Mutations in a minibinder against deoxynucleotide monophosphate kinase

The target was deoxynucleotide monophosphate kinase from an uncultured Caudovirales phage.

Target sequence: MILIALTGAATSGKGIVSKRLAQRHDFHACRFAEPIKQMLGQGLGLTHEQIDGREKALPMERFGGLTPRHLMQTLGTEWGRRMVHSDLWINLWKEKLPGMGDLVVVDDLRFPNEAMAVRQMGGIIWRVIRPGVPVSDHPSERLQAEISVDATLLNTSSIGALCGLVDAEVQKALNRA

Starting binder: MDFFDGFDEEQLDIAMLYAYEFKLDVDDDDFYDFEEDELKENYIAQIAEELGIDEDEAEEFLEYVEENRDDLDELLNQ

Co-folded model of the target and the binder:
Amino acid sequence: MILIALTGAATSGKGIVSKRLAQRHDFHACRFAEPIKQMLGQGLGLTHEQIDGREKALPMERFGGLTPRHLMQTLGTEWGRRMVHSDLWINLWKEKLPGMGDLVVVDDLRFPNEAMAVRQMGGIIWRVIRPGVPVSDHPSERLQAEISVDATLLNTSSIGALCGLVDAEVQKALNRA
Amino acid sequence: MDFFDGFDEEQLDIAMLYAYEFKLDVDDDDFYDFEEDELKENYIAQIAEELGIDEDEAEEFLEYVEENRDDLDELLNQ
Repeated sequence: MILIALTGAATSGKGIVSKRLAQRHDFHACRFAEPIKQMLGQGLGLTHEQIDGREKALPMERFGGLTPRHLMQTLGTEWGRRMVHSDLWINLWKEKLPGMGDLVVVDDLRFPNEAMAVRQMGGIIWRVIRPGVPVSDHPSERLQAEISVDATLLNTSSIGALCGLVDAEVQKALNRA
Repeated sequence: MDFFDGFDEEQLDIAMLYAYEFKLDVDDDDFYDFEEDELKENYIAQIAEELGIDEDEAEEFLEYVEENRDDLDELLNQ
């Protein structure tokens, strides 16, 4: 198994990197947050547009004007990480990981305990950086910046250039395996 | 397309990258603390600066790229 975890600030280009890995290199893309989204979809009946689409920030009348994003934040952090276990979502991800195949990318790495779990599984961590983009004061942005990584992809030019960096880093990972 | 006239190829490639990143980053859990409009405004400003256009024109560019999503999939398979 080759396990890659992606981290990086908002607007860094992580989504492009993840999609290149999936489409060109046959990686199975996954997220630590997937169970949160499944619980909202299956349990509360939220639609794909409300969970992953343009309605994520739209208030919902049947939930007192709360947004799908608010529900995801409180389910993930207030309930899951704080009330149940700081590693709740990580442990669920670990249970599903053997079924994901030999090439896996988890593209939402944000927290030090997630980074520790990836390294314990023998995975590698890539940071995607777009120089000159302001770093947000949001707590997840600060925690992400403190994580030690194995490679940095500098997103400074075209899509083709970024994809070339991905391809080169994939080749390095394959050679180590 | 008329949006592509008058810009060099490198400028357009970088601006297209910003537009595609927005579409992918909307679903990213890293943005739980952000409103979608805040993220959209950040990408509009980056496109406007890269192309040397105003933000209304940059928003039109962003919306045009959303309608041409198949081009990203093609680029990412090369």

All structures and binding effects described here are computed predictions that experiments would have to confirm.

Step 1. L17N was predicted to bind much more tightly than the starting binder. In the binder's first helix, Leu17 had packed against target Ile16 and Ile159. Asn17 kept the Ile159 contact and hydrogen-bonded to target Arg130, Asn155 and the backbone of Ser157 and Ser158. Binder Glu21 traded Arg130 and Asn155 for the backbone of target Lys14 and Gly15. A small amide, able to donate and accept hydrogen bonds, apparently suited this polar niche. This became the working design.

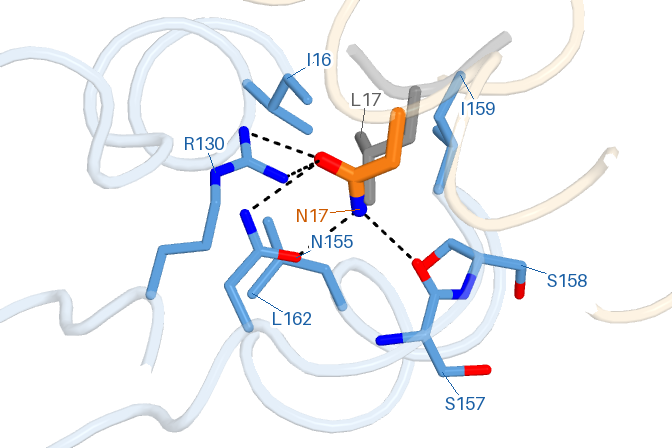
L17N near target Arg130, Asn155, Ser157 and Ile159, with the old side chain gray, the new one orange and target residues blue. These views use one predicted model apiece and draw its polar contacts as dashes; the text counts only contacts that most of the models share.

Step 2. D25L/Q78E was disfavored by the calculation. In the binder's first helix, position 25 grazed target Ala10 before and after, while terminal residue 78 stayed at the fringe of target Arg20 and Arg24. Neither gained a firm partner, and binder Glu21 lost its bond to the target Lys14 backbone, which may have contributed. The pair was dropped.

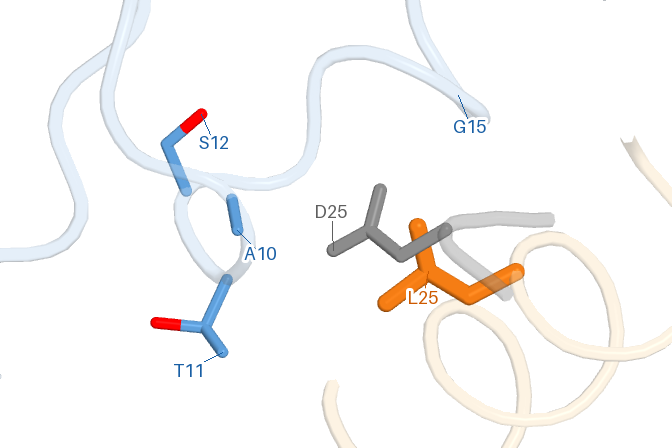
D25L beside target Ala10, Thr11 and Gly15.

Step 3. The calculation strongly favored Y18L/F31N, and both mutations were carried forward. Binder Leu18 packed on target Arg130 as the tyrosine had, suggesting that a ring was unnecessary there. In the binder loop, Phe31 had rested on target Ala10, whereas Asn31 only brushed target Arg110. New hydrogen bonds joined binder Asp33 to the target Ser140 backbone and binder Gln46 to target Thr11. The benefit may have been indirect and could not be assigned to either mutation.

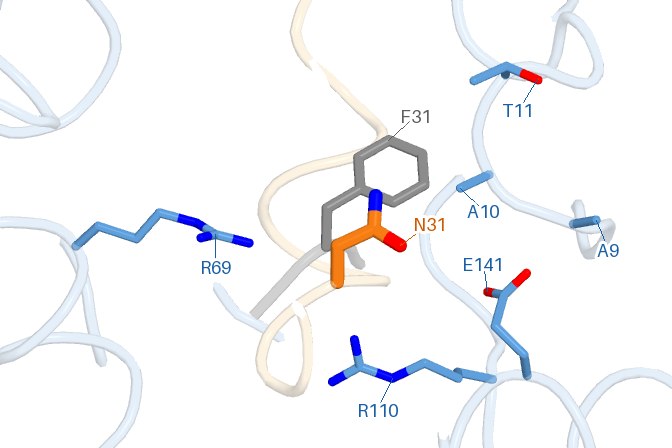
F31N with target Ala10, Thr11 and Arg110.

Step 4. With M16F/D30T, the binder was predicted to bind more tightly. Binder position 16, in the first helix, only skimmed target Ile159 with either side chain. In the loop, Asp30 had made a backbone hydrogen bond to target Arg110, while Thr30 packed on target Lys14. Binder Val26 and Asn31 also settled against target Arg54 and Ala10, respectively. A better seated loop was a plausible reason, though neither mutation was tested alone. Both joined the working design.

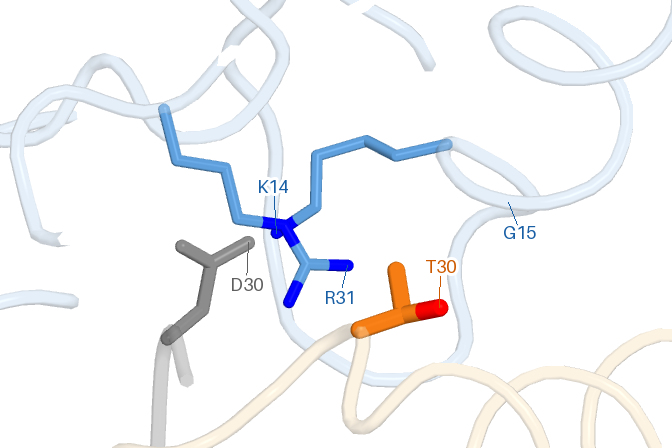
D30T near target Lys14, Gly15 and Arg31, with the old binder laid onto the new pose.

Step 5. Y32F/L76V was predicted to bind more weakly and was discarded. Tyr32, in the binder loop, had packed on target Ala33, Met72, Asp108 and Arg110 and hydrogen-bonded to the last two. Phenylalanine, lacking the hydroxyl, kept Ala33 and Met72 but lost the charged pair. In the binder's last helix, Val76 retained leucine's contact with target Lys19 and added packing on target Arg20 and Cys163. The missing hydrogen bonds offered a likely, but unproven, explanation.

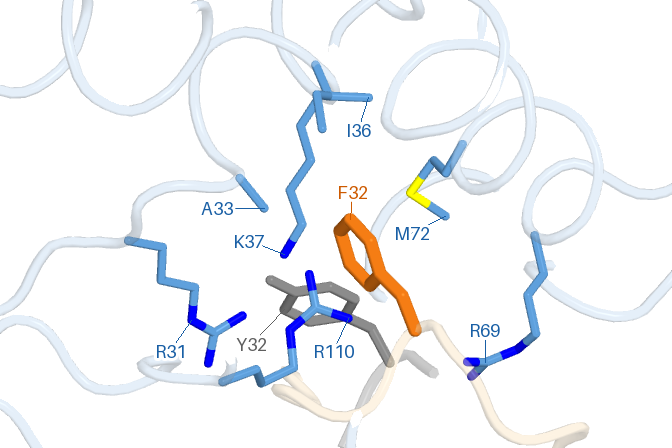
Y32F among target Ala33, Arg69, Met72 and Arg110.

Step 6. D27E/N77A was strongly disfavored by the calculation and was not kept. Binder Asp27, late in the first helix, had no stable partner, and Glu27 merely approached target Asp52. Binder position 77, in the last helix, stayed marginal to target Arg20, Gln23 and Arg24. These contacts explained little, although elsewhere binder Tyr32 lost its hydrogen bond to target Asp108 and binder Val26 left target Arg54.

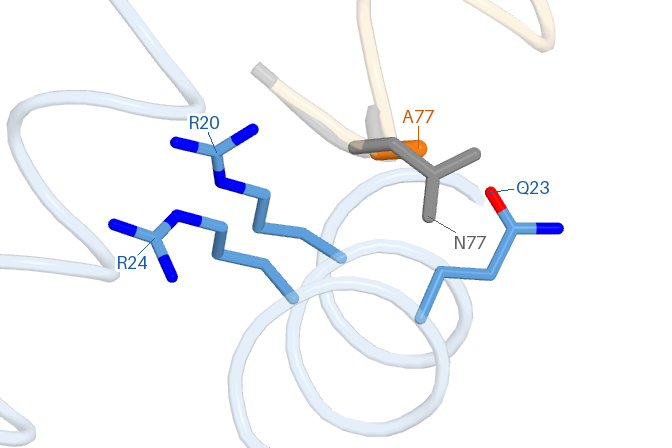
N77A beside target Arg20, Gln23 and Arg24.

Step 7. Predicted binding became much weaker with E59K, so Glu59 stayed. This position in the binder's third helix made no lasting target contact with either residue, yet binder Leu24, Val26 and Asp29 lost contacts with target Lys19, Arg54 and Arg31, respectively. Direct contacts gave no explanation. The charge reversal might have reduced attraction to a site rich in lysine and arginine, or disturbed the binder itself.

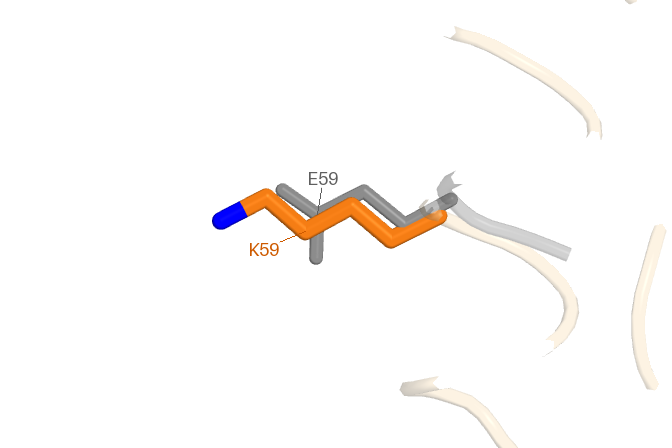
E59K, with no target residue close enough to be drawn.

Step 8. E36P left predicted binding essentially unchanged. In the binder's second helix, Glu36 had only skirted target Arg54 and Lys56, whereas the proline ring packed on target Lys56, Ala57 and Arg69. The extra contact brought no evident advantage, and the working design kept glutamate.

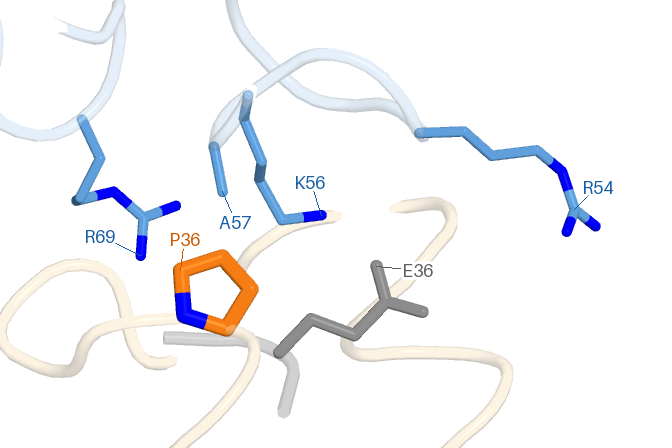
E36P near target Arg54, Lys56, Ala57 and Arg69.

Step 9. The calculation strongly disfavored Y32F/N77A, and it was set aside. Binder Phe32 again held target Ala33 and Met72 but lost tyrosine's bonds to target Asp108 and Arg110. Binder Ala77, like the asparagine, hardly engaged the target. Binder Asn42 and Gln46 also came off target Pro134. Both pairs containing N77A had fared very poorly, which cast suspicion on it without isolating its effect.

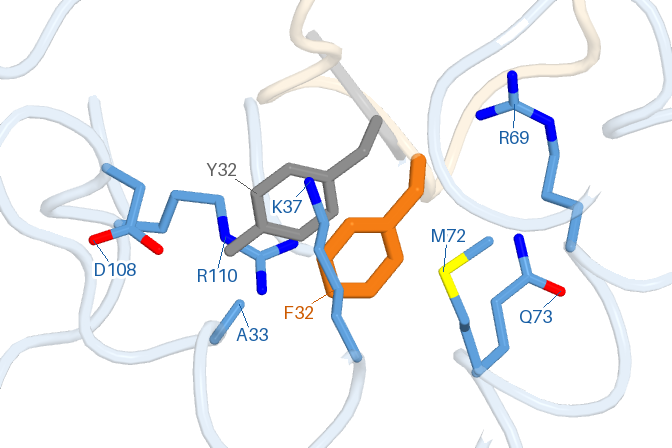
Y32F with target Ala33, Met72, Gln73, Asp108 and Arg110.

Step 10. D28N/E36P was about neutral in the calculation and was not adopted. At the end of the binder's first helix, Asp28 had formed a salt bridge with target Lys19. Uncharged Asn28 gave this up but kept a backbone hydrogen bond to target Arg31 and packed against it. Binder Pro36 again lay on target Lys56 and Ala57. Since E36P alone had also been neutral, the salt bridge appeared dispensable in this setting.

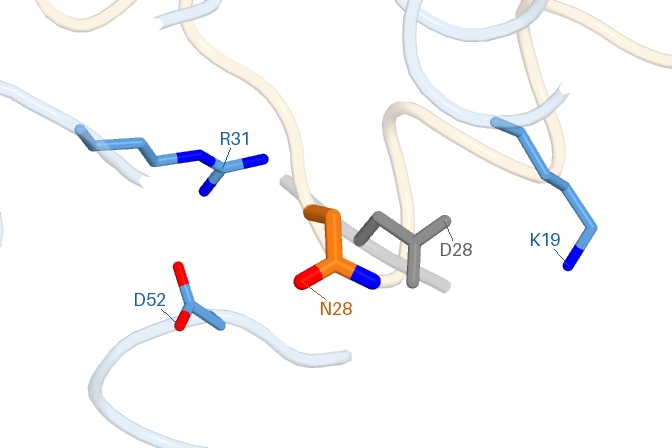
D28N near target Lys19, Arg31 and Asp52.

Step 11. I14V/Y32F was predicted to bind more weakly. In the binder's first helix, the smaller Val14 touched target Ser157 just as isoleucine had. Binder Phe32 shifted to pack on target Ile36, Met72 and Gln73, without tyrosine's hydrogen bonds, and binder Asn31 left target Ala10. The loop change seemed the likelier cause, though the effects were not separated. Neither mutation was retained.

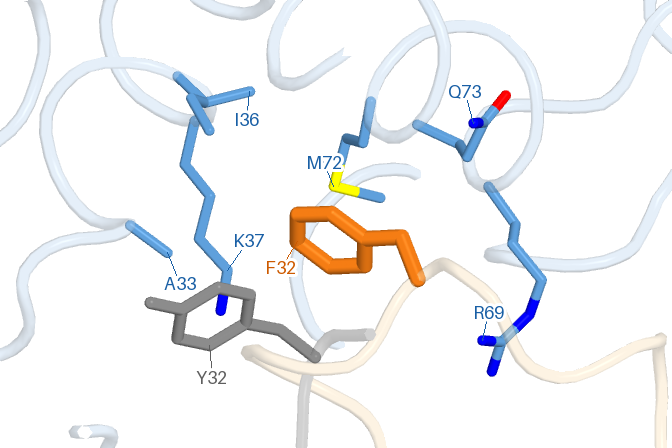
Y32F near target Ile36, Met72 and Gln73, with the old binder laid onto the new pose.

Step 12. The calculation disfavored D28W/T30N, leaving the working design as it was. Binder Trp28 exchanged aspartate's partners, target Lys19 and Arg31, for target Lys56, Ala57 and Arg69. Binder Asn30 moved from threonine's place on target Lys14 toward target Asp107, Asp108 and Arg110. Meanwhile binder Tyr32 lost its bond to target Asp108. The new contacts seemingly did not repay the rearrangement of the loop.

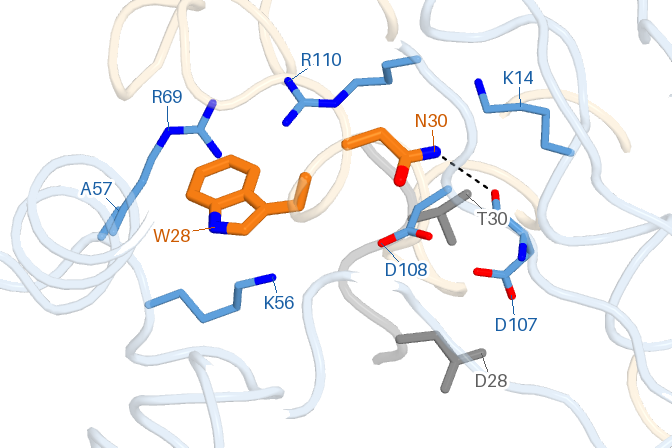
D28W/T30N with target Lys14, Lys56, Arg69, Asp108 and Arg110, the old binder laid onto the new pose.

Step 13. Y32V was predicted to bind far more weakly and was rejected. Binder Val32 scarcely reached target Arg110 and lost tyrosine's packing on target Ala33, Met72 and Asp108, along with its hydrogen bonds. This single mutation isolated the importance of position 32, where a short, branched side chain could presumably neither fill the space nor reach the polar partners.

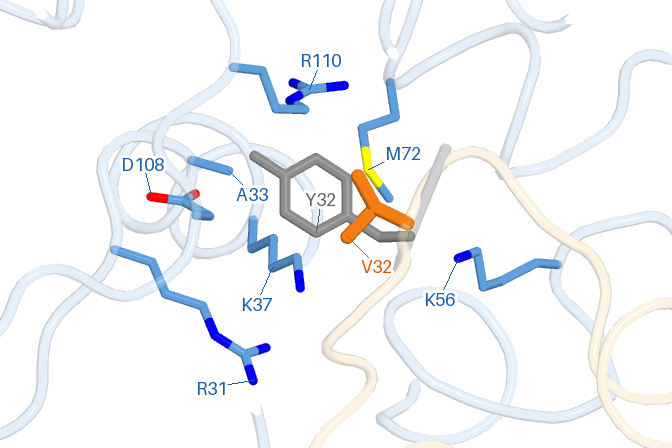
Y32V among target Ala33, Met72, Asp108 and Arg110.

Step 14. Y32W was disfavored by the calculation, so tyrosine remained. Binder Trp32 kept the backbone hydrogen bond to target Arg69 and packed on target Gln73 and Arg110, but lost target Ala33 and Met72 and the hydrogen bonds to target Asp108 and Arg110. The penalty was smaller than with valine, suggesting that aromatic bulk only partly replaced tyrosine's shape and hydroxyl.

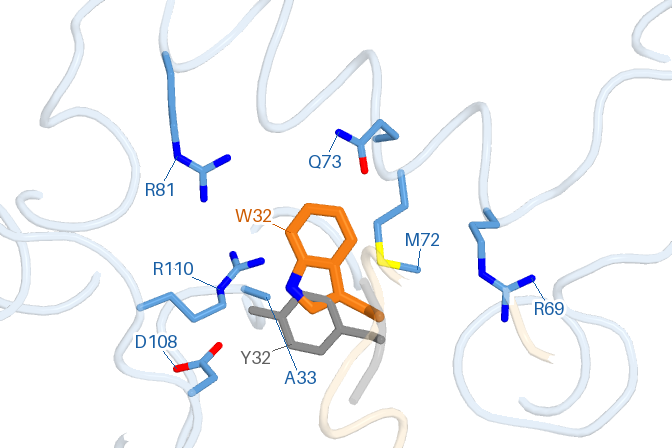
Y32W with target Arg69, Gln73, Asp108 and Arg110.

Step 15. N42Q weakened predicted binding and was not carried forward. In the binder's second helix, Asn42 had packed on target Pro134, whereas Gln42 lay only loosely near target Ala10 and Thr11. The amide was conserved, so the added length probably spoiled the fit.

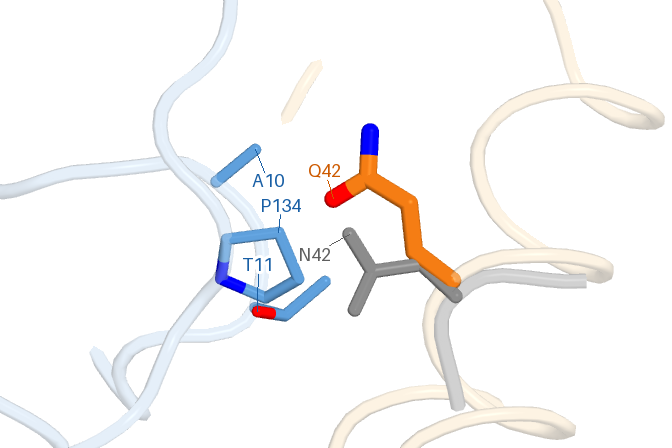
N42Q near target Ala10, Thr11 and Pro134.

Step 16. I14L/L18D was predicted to bind much more weakly, and both mutations were dropped. Binder Leu14 kept isoleucine's contact with target Ser157 and added a backbone hydrogen bond to target Arg130. Binder Asp18 replaced leucine's packing on that arginine with a salt bridge, and binder Glu50 also paired with it. However, binder Asn17 lost its bonds to target Arg130 and Ser158. The new charge pairs may have displaced a more valuable hydrogen-bond network.

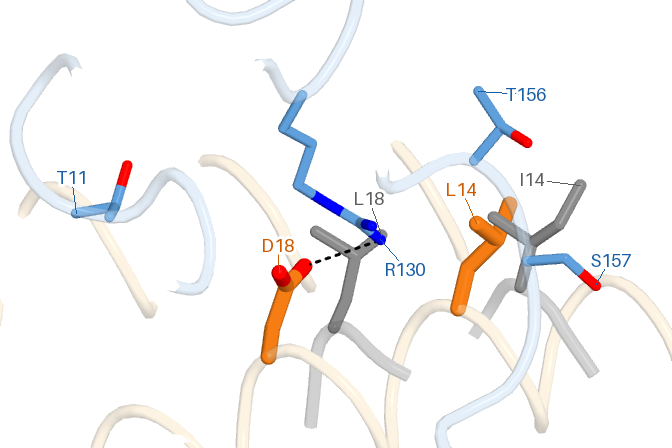
I14L/L18D beside target Thr11, Arg130 and Ser157.

Step 17. D33Q/Y43A was disfavored by the calculation and discarded. In the binder loop, Gln33 kept aspartate's hydrogen bond to target Ser140 and gained contact with target His138, but lost the salt bridge to target Arg110. In the binder's second helix, alanine gave up Tyr43's packing on target Thr11. Either loss could have accounted for the result.

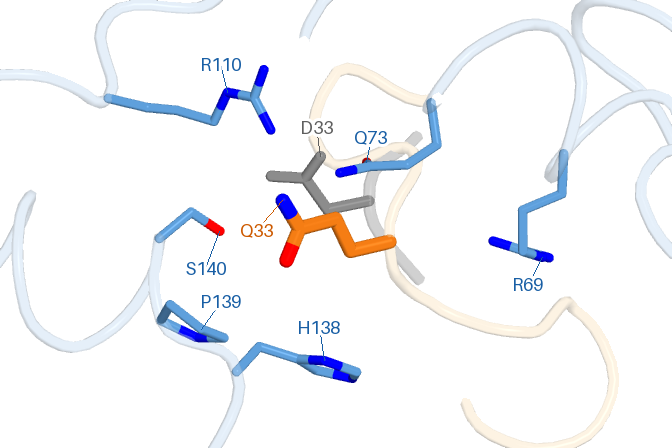
D33Q near target Arg110, His138 and Ser140.

Step 18. Y32F/L76F made no clear difference to predicted binding and was not adopted. Binder Phe32 packed on target Met72 and Gln73 without tyrosine's hydrogen bonds. Binder Phe76 extended leucine's packing on target Lys19 to target Ile16, Arg20, Gln23, Ile159 and Cys163. As every other pair containing Y32F had been disfavored, this broader packing may have offset a cost at position 32, but L76F was never tried alone.

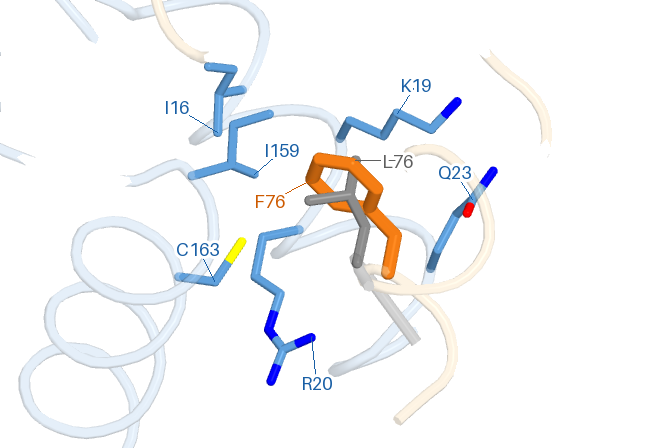
L76F against target Ile16, Lys19, Arg20, Gln23, Ile159 and Cys163.

The best design overall was the working design from step 4, carrying M16F/L17N/Y18L/D30T/F31N. It was predicted to bind much more tightly than the starting binder, with a confidently modelled interface.

Final binder: MDFFDGFDEEQLDIAFNLAYEFKLDVDDDTNYDFEEDELKENYIAQIAEELGIDEDEAEEFLEYVEENRDDLDELLNQ

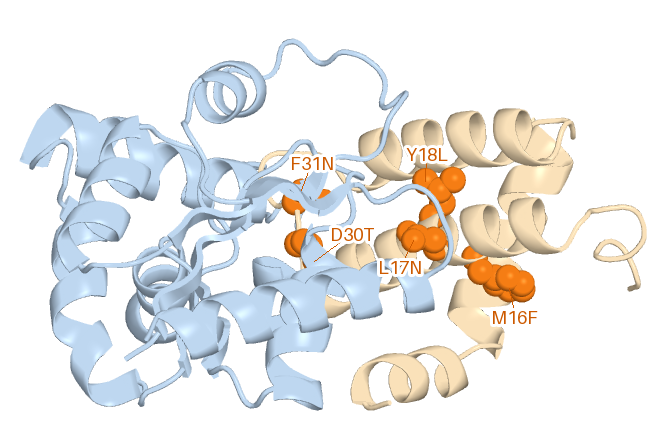
The whole final complex, with the target pale blue, the binder pale orange and side chains that differ from the start as orange spheres.

For this target, the predictions most clearly favored precisely placed polar groups at binder positions 17 and 32. Position 17 preferred a small amide bonding to target Arg130, Asn155 and the Ser157 and Ser158 backbone. Position 32 did best with tyrosine, packed on target Ala33 and Met72 and hydrogen-bonded to target Asp108 and Arg110.

Around these anchors, the favored design placed hydrophobic binder residues Leu18 on target Arg130, Tyr20 and Leu24 on target Ile16, Phe34 on target Ala10 and His138, and Tyr43 on target Thr11. Binder Glu21 engaged the target backbone from Lys14 to Ile16. The binder loop combined small polar Thr30 and Asn31 at target Lys14 with acidic Asp29 and Asp33 facing target lysines and arginines. Several of these roles rested on modelled contacts alone. Binder position 42 preferred the shorter amide against target Pro134, while an aromatic residue at binder position 76 remained an unconfirmed opportunity.

The predictions argued against valine or tryptophan at binder position 32, glutamine at 42 and lysine at 59. Less certainly, because these came in pairs, they discouraged phenylalanine at 32, an acid at 18 and alanine at 77. Added salt bridges or packing were not favored when they came at the expense of the hydrogen bonds made by binder Asn17 and Tyr32.